# Antibody Fv substitutions against Faa4p

The target is a Mycobacteriaceae protein annotated as long chain fatty acid-CoA synthetase Faa4p, and the sequence here may be a single domain of it. The binding site covers a helix and the loop that follows it, along with neighbouring helical and strand residues.

Target sequence: MPTQSARTVSAQPVRSGRSIRRVVPGLTAGQCFEIEVRPEVTGWAIRIPEIGAVAHASRRAAVEIMARKYIAARTGIPLGYITVIVRD

Starting Fv: VH: EVQLQQSGAELVKPGASVKLSCKASGYTFANSYMHWVKQRPGQGLEWIGLISAGNGNTYYNEKFKTRATLTVDKSSSTAYMQLSSLTSEDSAVYYCARNIVTSEDENKIVWGTGTTVTVSS VL: QIVLTQSPALMAASPGEKVTITCSVSSSIDSMLLHWYQQKSETSPKPWIYGASNLASGVPIRFSGSGSGTSYSLTISSLEAEDAATYYCQQLQSSPITFGGGTKLEIK

Here is the predicted structure of the unmutated complex.
Amino acid sequence: MPTQSARTVSAQPVRSGRSIRRVVPGLTAGQCFEIEVRPEVTGWAIRIPEIGAVAHASRRAAVEIMARKYIAARTGIPLGYITVIVRD
Amino acid sequence: EVQLQQSGAELVKPGASVKLSCKASGYTFANSYMHWVKQRPGQGLEWIGLISAGNGNTYYNEKFKTRATLTVDKSSSTAYMQLSSLTSEDSAVYYCARNIVTSEDENKIVWGTGTTVTVSS
Amino acid sequence: QIVLTQSPALMAASPGEKVTITCSVSSSIDSMLLHWYQQKSETSPKPWIYGASNLASGVPIRFSGSGSGTSYSLTISSLEAEDAATYYCQQLQSSPITFGGGTKLEIK
Repeated sequence: MPTQSARTVSAQPVRSGRSIRRVVPGLTAGQCFEIEVRPEVTGWAIRIPEIGAVAHASRRAAVEIMARKYIAARTGIPLGYITVIVRD
Repeated sequence: EVQLQQSGAELVKPGASVKLSCKASGYTFANSYMHWVKQRPGQGLEWIGLISAGNGNTYYNEKFKTRATLTVDKSSSTAYMQLSSLTSEDSAVYYCARNIVTSEDENKIVWGTGTTVTVSS
Repeated sequence: QIVLTQSPALMAASPGEKVTITCSVSSSIDSMLLHWYQQKSETSPKPWIYGASNLASGVPIRFSGSGSGTSYSLTISSLEAEDAATYYCQQLQSSPITFGGGTKLEIK
């Protein structure tokens, strides 16, 4: 059994009528980081409070992946274990 | 001035278990991610796994998942790795290594002093 | 898993020479997630280059790193005796985290 190797705990429960499951078998549990996103003149600022850091992305579509890469580089957690949730 | 002091050398028999410790000092333990890495004599580095000191989540190399257990004790700022069912292949130096989470841009990782484990019959 | 193949495994060079060590990655990774370590005999590894090209604190400027995708390198512009060590690359893209087999650099 993988320890907390699942990629992320999904916020969307999988409903089958029998049980509430956070993750189907075979998925990797990950660590989820909250991020705060604000527009800038030349892109997007990404605040990552848990690690006290600010990252940047040139396009909104790249915010989540850039945040995950930055977190991986700073924490040493492999990229595949990291997810982010945007806070308003 | 962050330091990772590892426990002393272990001489153990095949089939036994060993529990290695890695004591952190110089900052808040809960804001770190502790890796464990194996190095056999004259050989390269092999990642065993990682534990988040803040929430206790663990991530293992599948090769070690059935035999290795990573834990933390926040009150003593100590990370532990237990390795069971030891064979001669497990004779190695074991390192703890920590990524320190700060507001600086610099990637900061600190390696412990290493613990030599010798498995001999 | 992602395999890191370092070349050469062992080399010797004279002081003042330019040295290049390569790290070939079995599938493309983001350069932010490629790191290098220096390890001298009887000591633990030290961070050397992070994010493929950024020198860790205290690393002499004669060192540089470059690369992207599947091909990365560490270069010493003018070798000094203190640079004798084993150098390892590491990837953080995919679990398990993996290291190259190392390049042992000796002084002639």

All structures and binding effects described here are computed predictions rather than measurements. HC and LC mark the antibody's heavy and light chains, and numbered residues without a chain label belong to the target. Numbering is sequential along each chain.

In the starting model, HC Tyr33, HC His35, HC Leu50 and HC Asn99 gather around Thr75, Gly76 and Ile77. CDR-L1 lies along the helix from Lys69 to Ala73, while CDR-L3 meets Gly76, Pro78, Leu79 and Tyr81. Each mutant is built on and compared with the template, meaning the best design so far.

## HC N107P

HC N107P is predicted to strengthen binding and becomes the template. The asparagine in CDR-H3 only grazes Arg74, and the proline makes a similarly faint contact with Ala73, so contacts do not explain the gain. Proline restricts the backbone and may help hold the loop in a suitable shape.

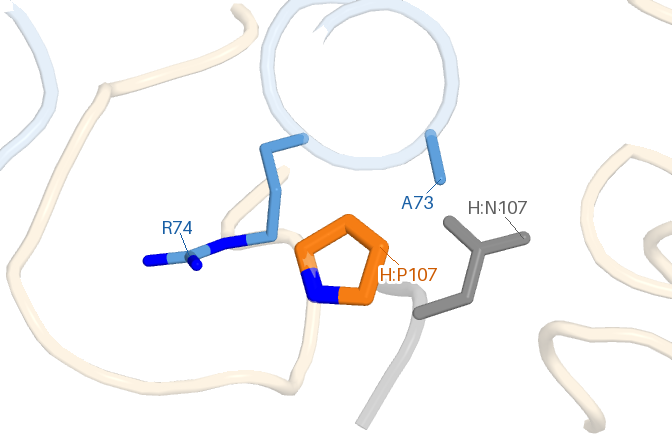
HC N107P near Ala73 and Arg74, with the old side chain in gray, the new one in orange and target residues in blue. The close-ups each come from a single predicted structure, whose polar contacts are dashed; a bond that most other predictions lack is treated as absent in the text.

## HC N99Y + HC I109V + LC N54S

HC N99Y + HC I109V + LC N54S leaves predicted binding about the same, and the template stands. HC Asn99 rests against Thr75, while the larger tyrosine also reaches Gly76. The other two positions have no stable target contact before or after. The extra packing either adds little here or is offset by the accompanying substitutions.

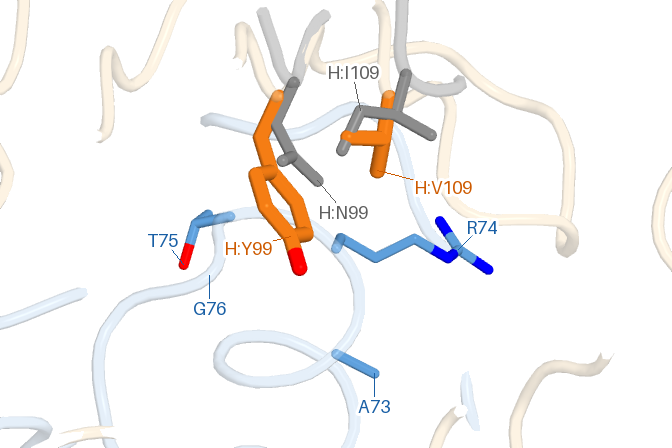
HC N99Y + HC I109V with target residues Ala73 to Gly76.

## HC A30T + HC N99Y + LC I97V

HC A30T + HC N99Y + LC I97V is predicted to strengthen binding, and all three substitutions carry forward. HC Tyr99 again spans Thr75 and Gly76, LC Val97 keeps the isoleucine's contact with Pro78, and HC position 30 stays off the interface. HC His35 gains a hydrogen bond to the Thr75 backbone. Since the tyrosine brings no net gain in the previous mutant, its surroundings probably matter. The smaller valine might let the target loop settle more closely.

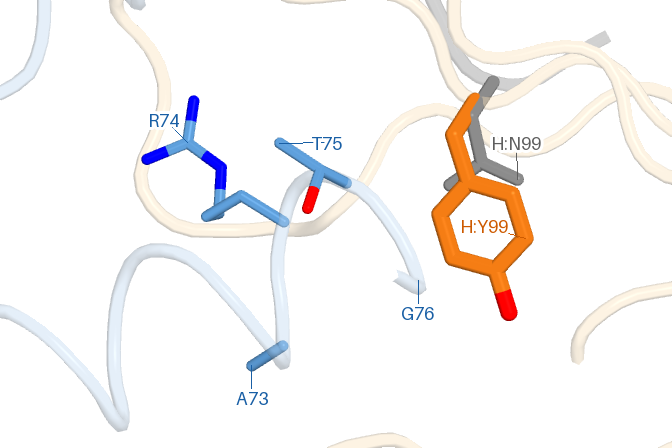
HC N99Y beside Ala73, Arg74, Thr75 and Gly76.

## HC S103P + HC P107S + LC S95K

HC S103P + HC P107S + LC S95K is predicted to weaken binding greatly and is dropped. LC Ser95 sits against Pro78 and Tyr81 and hydrogen-bonds to the latter, whereas lysine keeps only the Tyr81 packing. HC Pro107 leans on Arg74 in the current template, a contact serine loses. HC position 103 remains peripheral. Elsewhere, HC Asp105 loses its hydrogen bond to Tyr70, although HC Tyr59 gains packing against Gln31. Either chain could account for the decline.

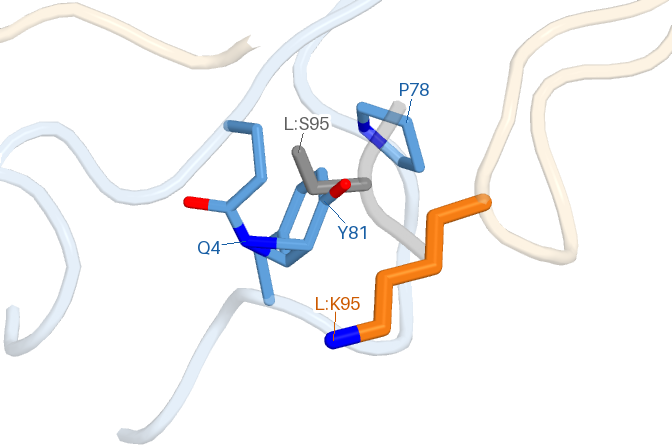
LC S95K with Gln4, Pro78 and Tyr81.

## HC Y99S + HC P107Y + LC S95F

With HC Y99S + HC P107Y + LC S95F, binding is predicted to weaken sharply, so the template is kept. HC Ser99 trades the Gly76 contact for a hydrogen bond to the Thr75 backbone, and HC Tyr107 covers Ala73 as well as Arg74. LC Phe95, like lysine, loses Pro78 and the Tyr81 hydrogen bond. That shared loss suggests a small hydroxyl side chain suits the spot, though neither mutant isolates it.

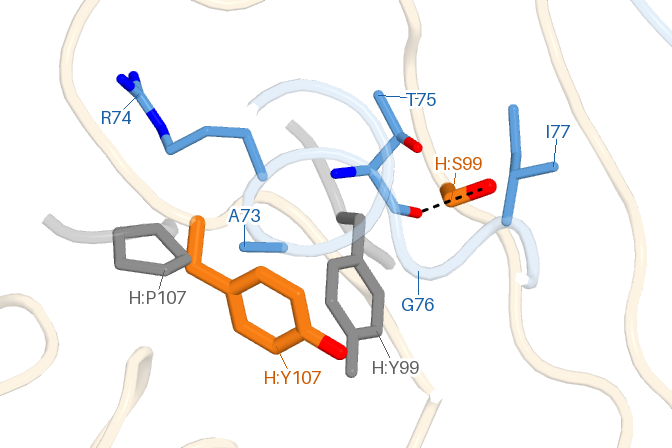
HC Y99S + HC P107Y alongside target residues Ala73 to Ile77.

## LC L92E

LC L92E alone is predicted to weaken binding greatly and is not retained. The main-chain hydrogen bond with Leu79 survives, but the leucine's packing against Gly76 disappears. Glycine leaves its backbone open to a nonpolar partner, and glutamate probably both removes that cover and puts a charge where water has limited access.

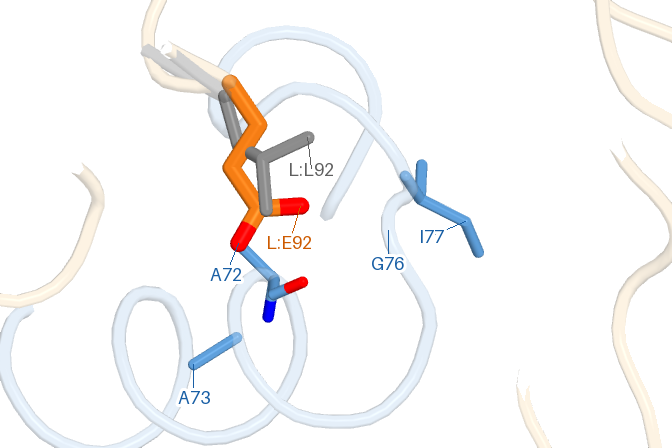
LC L92E near Ala72, Ala73, Gly76 and Ile77.

## HC N55D + HC Y59K + HC E104S

HC N55D + HC Y59K + HC E104S is predicted to weaken binding and is set aside. HC Lys59 keeps the tyrosine's contacts with Gly30 and Tyr81, but bonds to the backbone of Ala29 instead of Gln31. HC Asp55 loses a marginal contact with Gln31, while HC Asn57 gains packing there. HC Ser104 preserves the main-chain bond to Arg74. The rearrangement around Gln31 is a plausible cause.

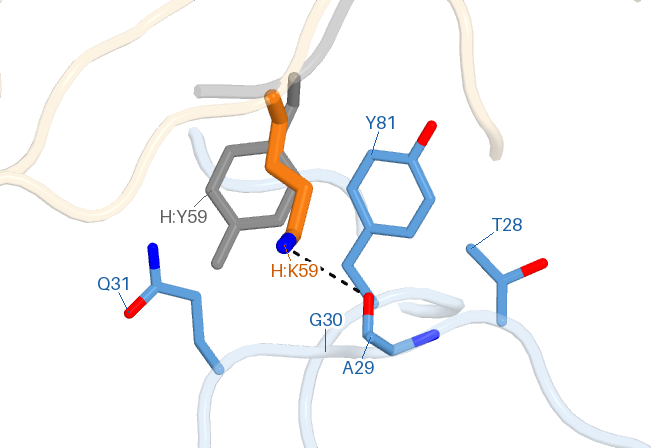
HC Y59K with Thr28, Ala29, Gly30, Gln31 and Tyr81.

## HC Y33L

The single substitution HC Y33L is predicted to weaken binding, leaving the template in place. Leucine still meets Thr75 and Ile77 but cannot supply the tyrosine's hydrogen bond to Gln31. Also lost are the bond from HC His35 to Thr75, the packing of HC Leu50 against Ile77, and a main-chain bond between LC Gln93 and Leu79. The tyrosine therefore seems to help position the target loop for both chains.

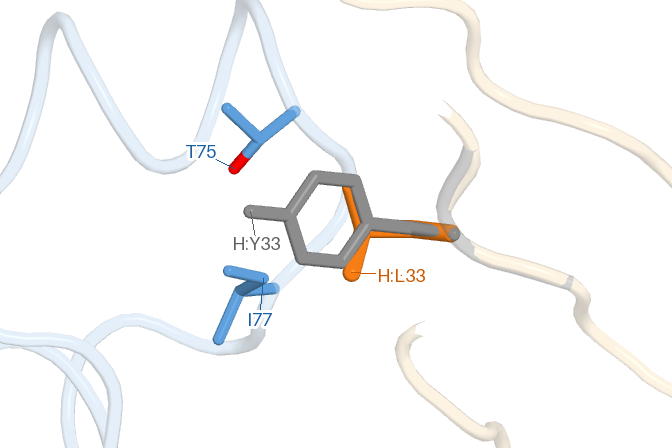
HC Y33L at Thr75 and Ile77, with the old binder overlaid on the new pose.

## HC N31K + HC S52I + HC T102S

HC N31K + HC S52I + HC T102S is predicted to strengthen binding, making this mutant the template. Where HC Ser52 only brushes Gln31, the bulkier isoleucine packs against it, and HC Asn57 gains a hydrogen bond to the same residue. HC Lys31 just reaches Glu50, with complementary charge but no salt bridge. HC Ser102 retains the main-chain bond to Arg74. A closer fit around Gln31 may explain the gain, but the individual contributions are unresolved.

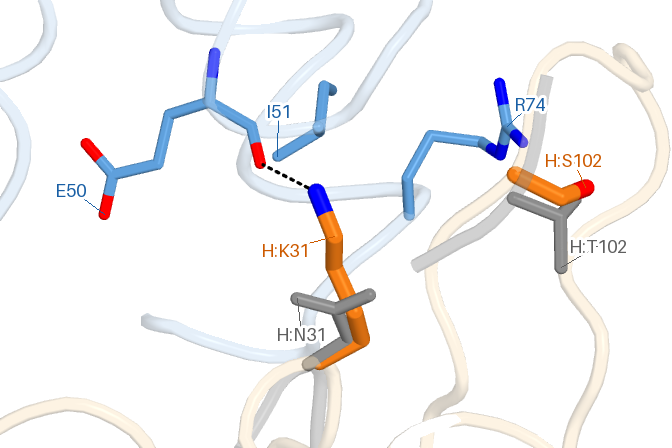
HC T102S + HC N31K near Glu50, Ile51 and Arg74.

## HC Y99R + LC D30W + LC L92S

HC Y99R + LC D30W + LC L92S is predicted to weaken binding severely and is discarded. LC Trp30 still touches Lys69 but cannot form the aspartate's salt bridge. LC Ser92 exchanges the Gly76 packing and Leu79 bond for glancing contacts. HC Arg99 keeps the tyrosine's packing partners and adds a bond to the Ala73 backbone. However, HC Pro107 loses its packing on Arg74, as does LC Met32 on Met66 and Lys69, suggesting a looser fit along the helix.

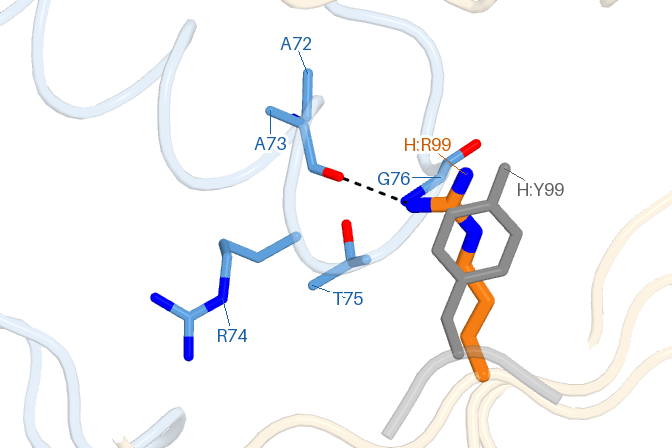
HC Y99R with target residues Ala72 to Gly76.

## HC N55S + HC E106K + LC D30N

For HC N55S + HC E106K + LC D30N, binding is predicted to weaken greatly, and the template stays. The mutant cannot be placed reliably on the target, so its contacts are unknown. In the template, HC Asn55 hydrogen-bonds to Gln31, HC Glu106 skims Arg74, and LC Asp30 pairs with Lys69. Removing acidic groups beside these basic target residues, while adding a lysine, may spoil the charge match.

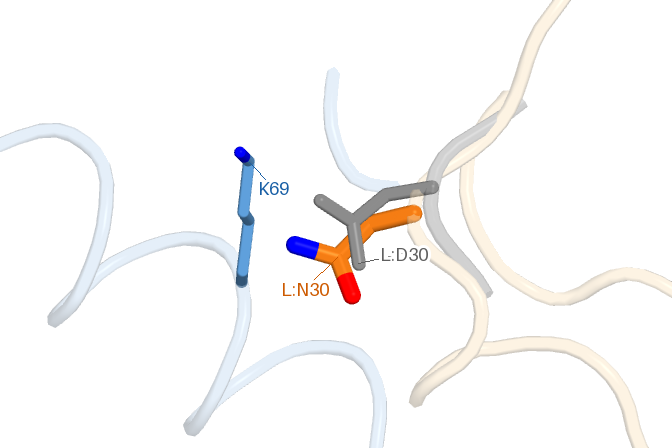
LC D30N beside Lys69, with the mutant overlaid on the earlier design's pose.

## HC K31F + HC V101F + HC S102H

HC K31F + HC V101F + HC S102H is predicted to weaken binding by a wide margin and is not kept. HC Phe101 contacts Ile51 as the valine does, and HC Phe31 loses the faint Glu50 contact. HC His102 gives up the main-chain bond to Arg74. HC Asp105 picks up such a bond but loses its own to Tyr70. The added bulk probably reshapes CDR-H3, which would explain how side-chain changes cost a backbone interaction.

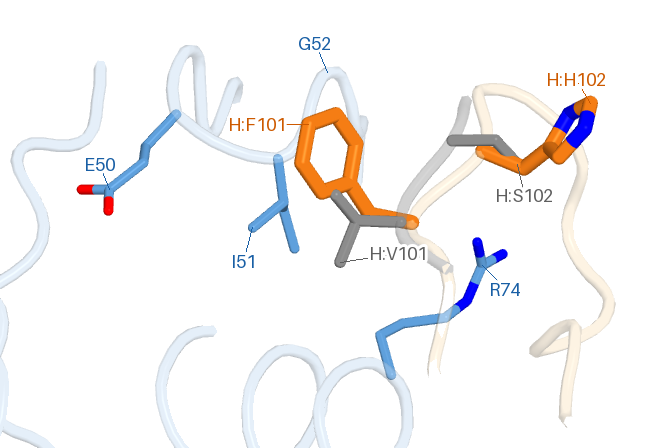
HC V101F + HC S102H near Glu50, Ile51, Gly52 and Arg74, with the old binder overlaid on the new pose.

## HC S103K

Predicted binding is essentially unchanged by HC S103K, so the template keeps serine. Both side chains make only light contact with Gly52, Ala53 and Arg74, and lysine also brushes Tyr70. This position appears exposed enough to accept a long, charged residue without benefiting from it.

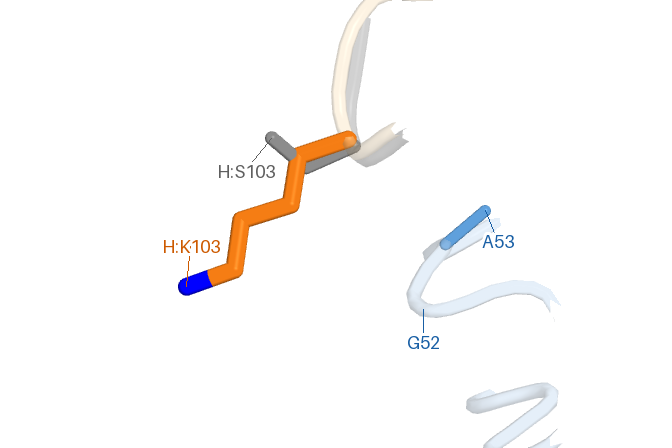
HC S103K near Gly52 and Ala53, with the old binder overlaid on the new pose.

## HC H35S + HC V101H + LC M32Y

HC H35S + HC V101H + LC M32Y is predicted to weaken binding greatly and goes no further. HC Ser35 loses both the histidine's bond to Thr75 and its packing against Gly76, although HC Leu50 now reaches that glycine. LC Tyr32 swaps Met66 for Ala73 while keeping Lys69 and Tyr70. HC His101 adds hydrogen bonds to the backbone of Glu50, Ile51 and Gly52. Such bonds replace ones to water and may be poor compensation for the lost contacts.

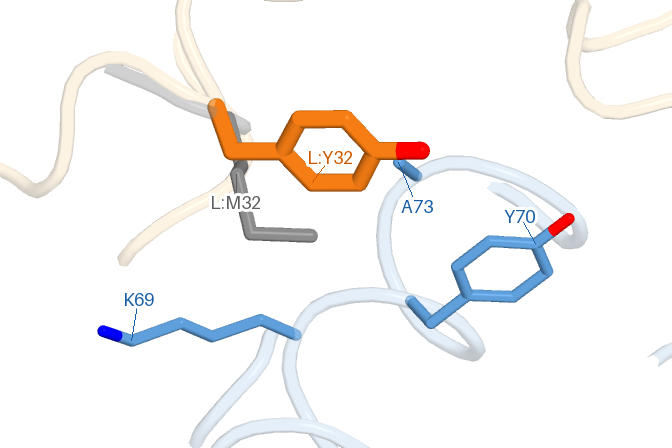
LC M32Y at Lys69, Tyr70 and Ala73, with the old binder overlaid on the new pose.

## HC Y99D + HC I100Y + LC M32E

Together, HC Y99D + HC I100Y + LC M32E are predicted to weaken binding sharply, and none is adopted. LC Glu32 retains only faint contacts where methionine lies across Met66, Lys69 and Tyr70. HC Asp99 bonds to the Thr75 backbone but leaves Gly76, and HC position 100 remains out of contact. New contacts elsewhere, with Phe33 and Ala73, come alongside lost hydrogen bonds to Gln31 and Leu79. Carboxylates seem poorly suited to these packing positions.

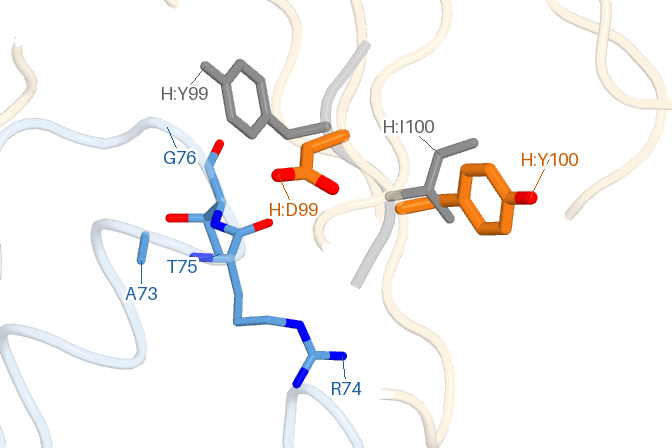
HC Y99D + HC I100Y with Ala73 to Gly76, the old binder overlaid on the new pose.

## HC L50R

HC L50R is predicted to weaken binding greatly, so leucine stays. Arginine still packs against Ile77, but the hydrogen bonds from HC Asn57 and HC Tyr59 to Gln31 vanish, as does that from LC Ser95 to Tyr81. Fitting a long, charged side chain beside a nonpolar residue probably displaces the surrounding interface.

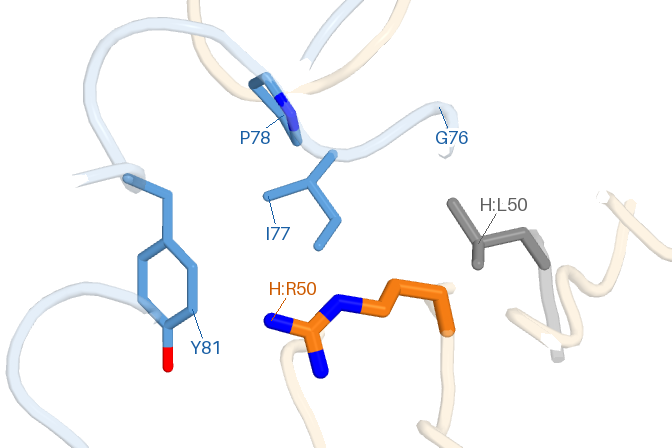
HC L50R among Gly76, Ile77, Pro78 and Tyr81.

## HC A30T + N31K + S52I + N99Y + T102S + N107P + LC I97V

The best design overall combines these six HC substitutions with LC I97V. It is predicted to bind far more strongly than the starting Fv, and its interface is modelled with confidence.

Final Fv: VH: EVQLQQSGAELVKPGASVKLSCKASGYTFTKSYMHWVKQRPGQGLEWIGLIIAGNGNTYYNEKFKTRATLTVDKSSSTAYMQLSSLTSEDSAVYYCARYIVSSEDEPKIVWGTGTTVTVSS VL: QIVLTQSPALMAASPGEKVTITCSVSSSIDSMLLHWYQQKSETSPKPWIYGASNLASGVPIRFSGSGSGTSYSLTISSLEAEDAATYYCQQLQSSPVTFGGGTKLEIK

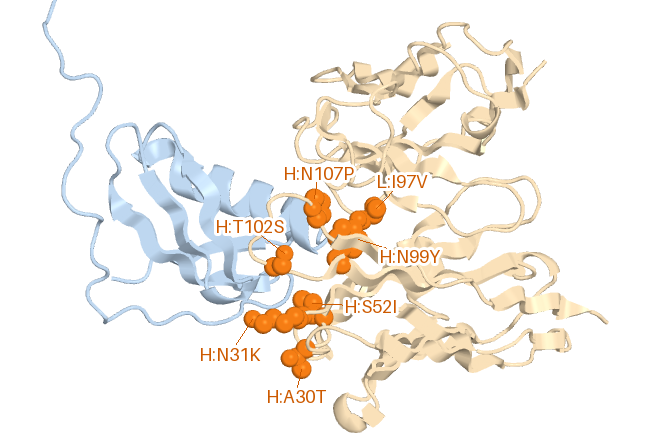
The final complex, with the target in pale blue, the binder in pale orange and side chains that differ from the start as orange spheres.

The predictions favor uncharged, closely fitting side chains around the stretch from Thr75 to Pro78. Single substitutions support tyrosine at HC 33 and leucine at HC 50 and LC 92, as well as proline at HC 107 beside Arg74. Combined mutants point less directly to HC His35 and HC Tyr99 over Thr75 and Gly76, LC Val97 against Pro78, and a small hydroxyl at LC 95 for Tyr81.

Along the helix, the models favor acidic LC Asp30 opposite Lys69 and flexible, nonpolar LC Met32 beside it. Compact residues at HC 101 and HC 102 appear to keep the CDR-H3 backbone aligned with Arg74. At Gln31, HC Ile52 supplies packing while HC Asn55, HC Asn57 and HC Tyr59 supply hydrogen bonds. HC Tyr33 contributes only packing in the final model.

The predictions argue against placing charges at the central packing positions, adding bulk at HC 101 and HC 102 together, or removing the acid that faces Lys69. They favor preserving these contacts over trading them for new hydrogen bonds.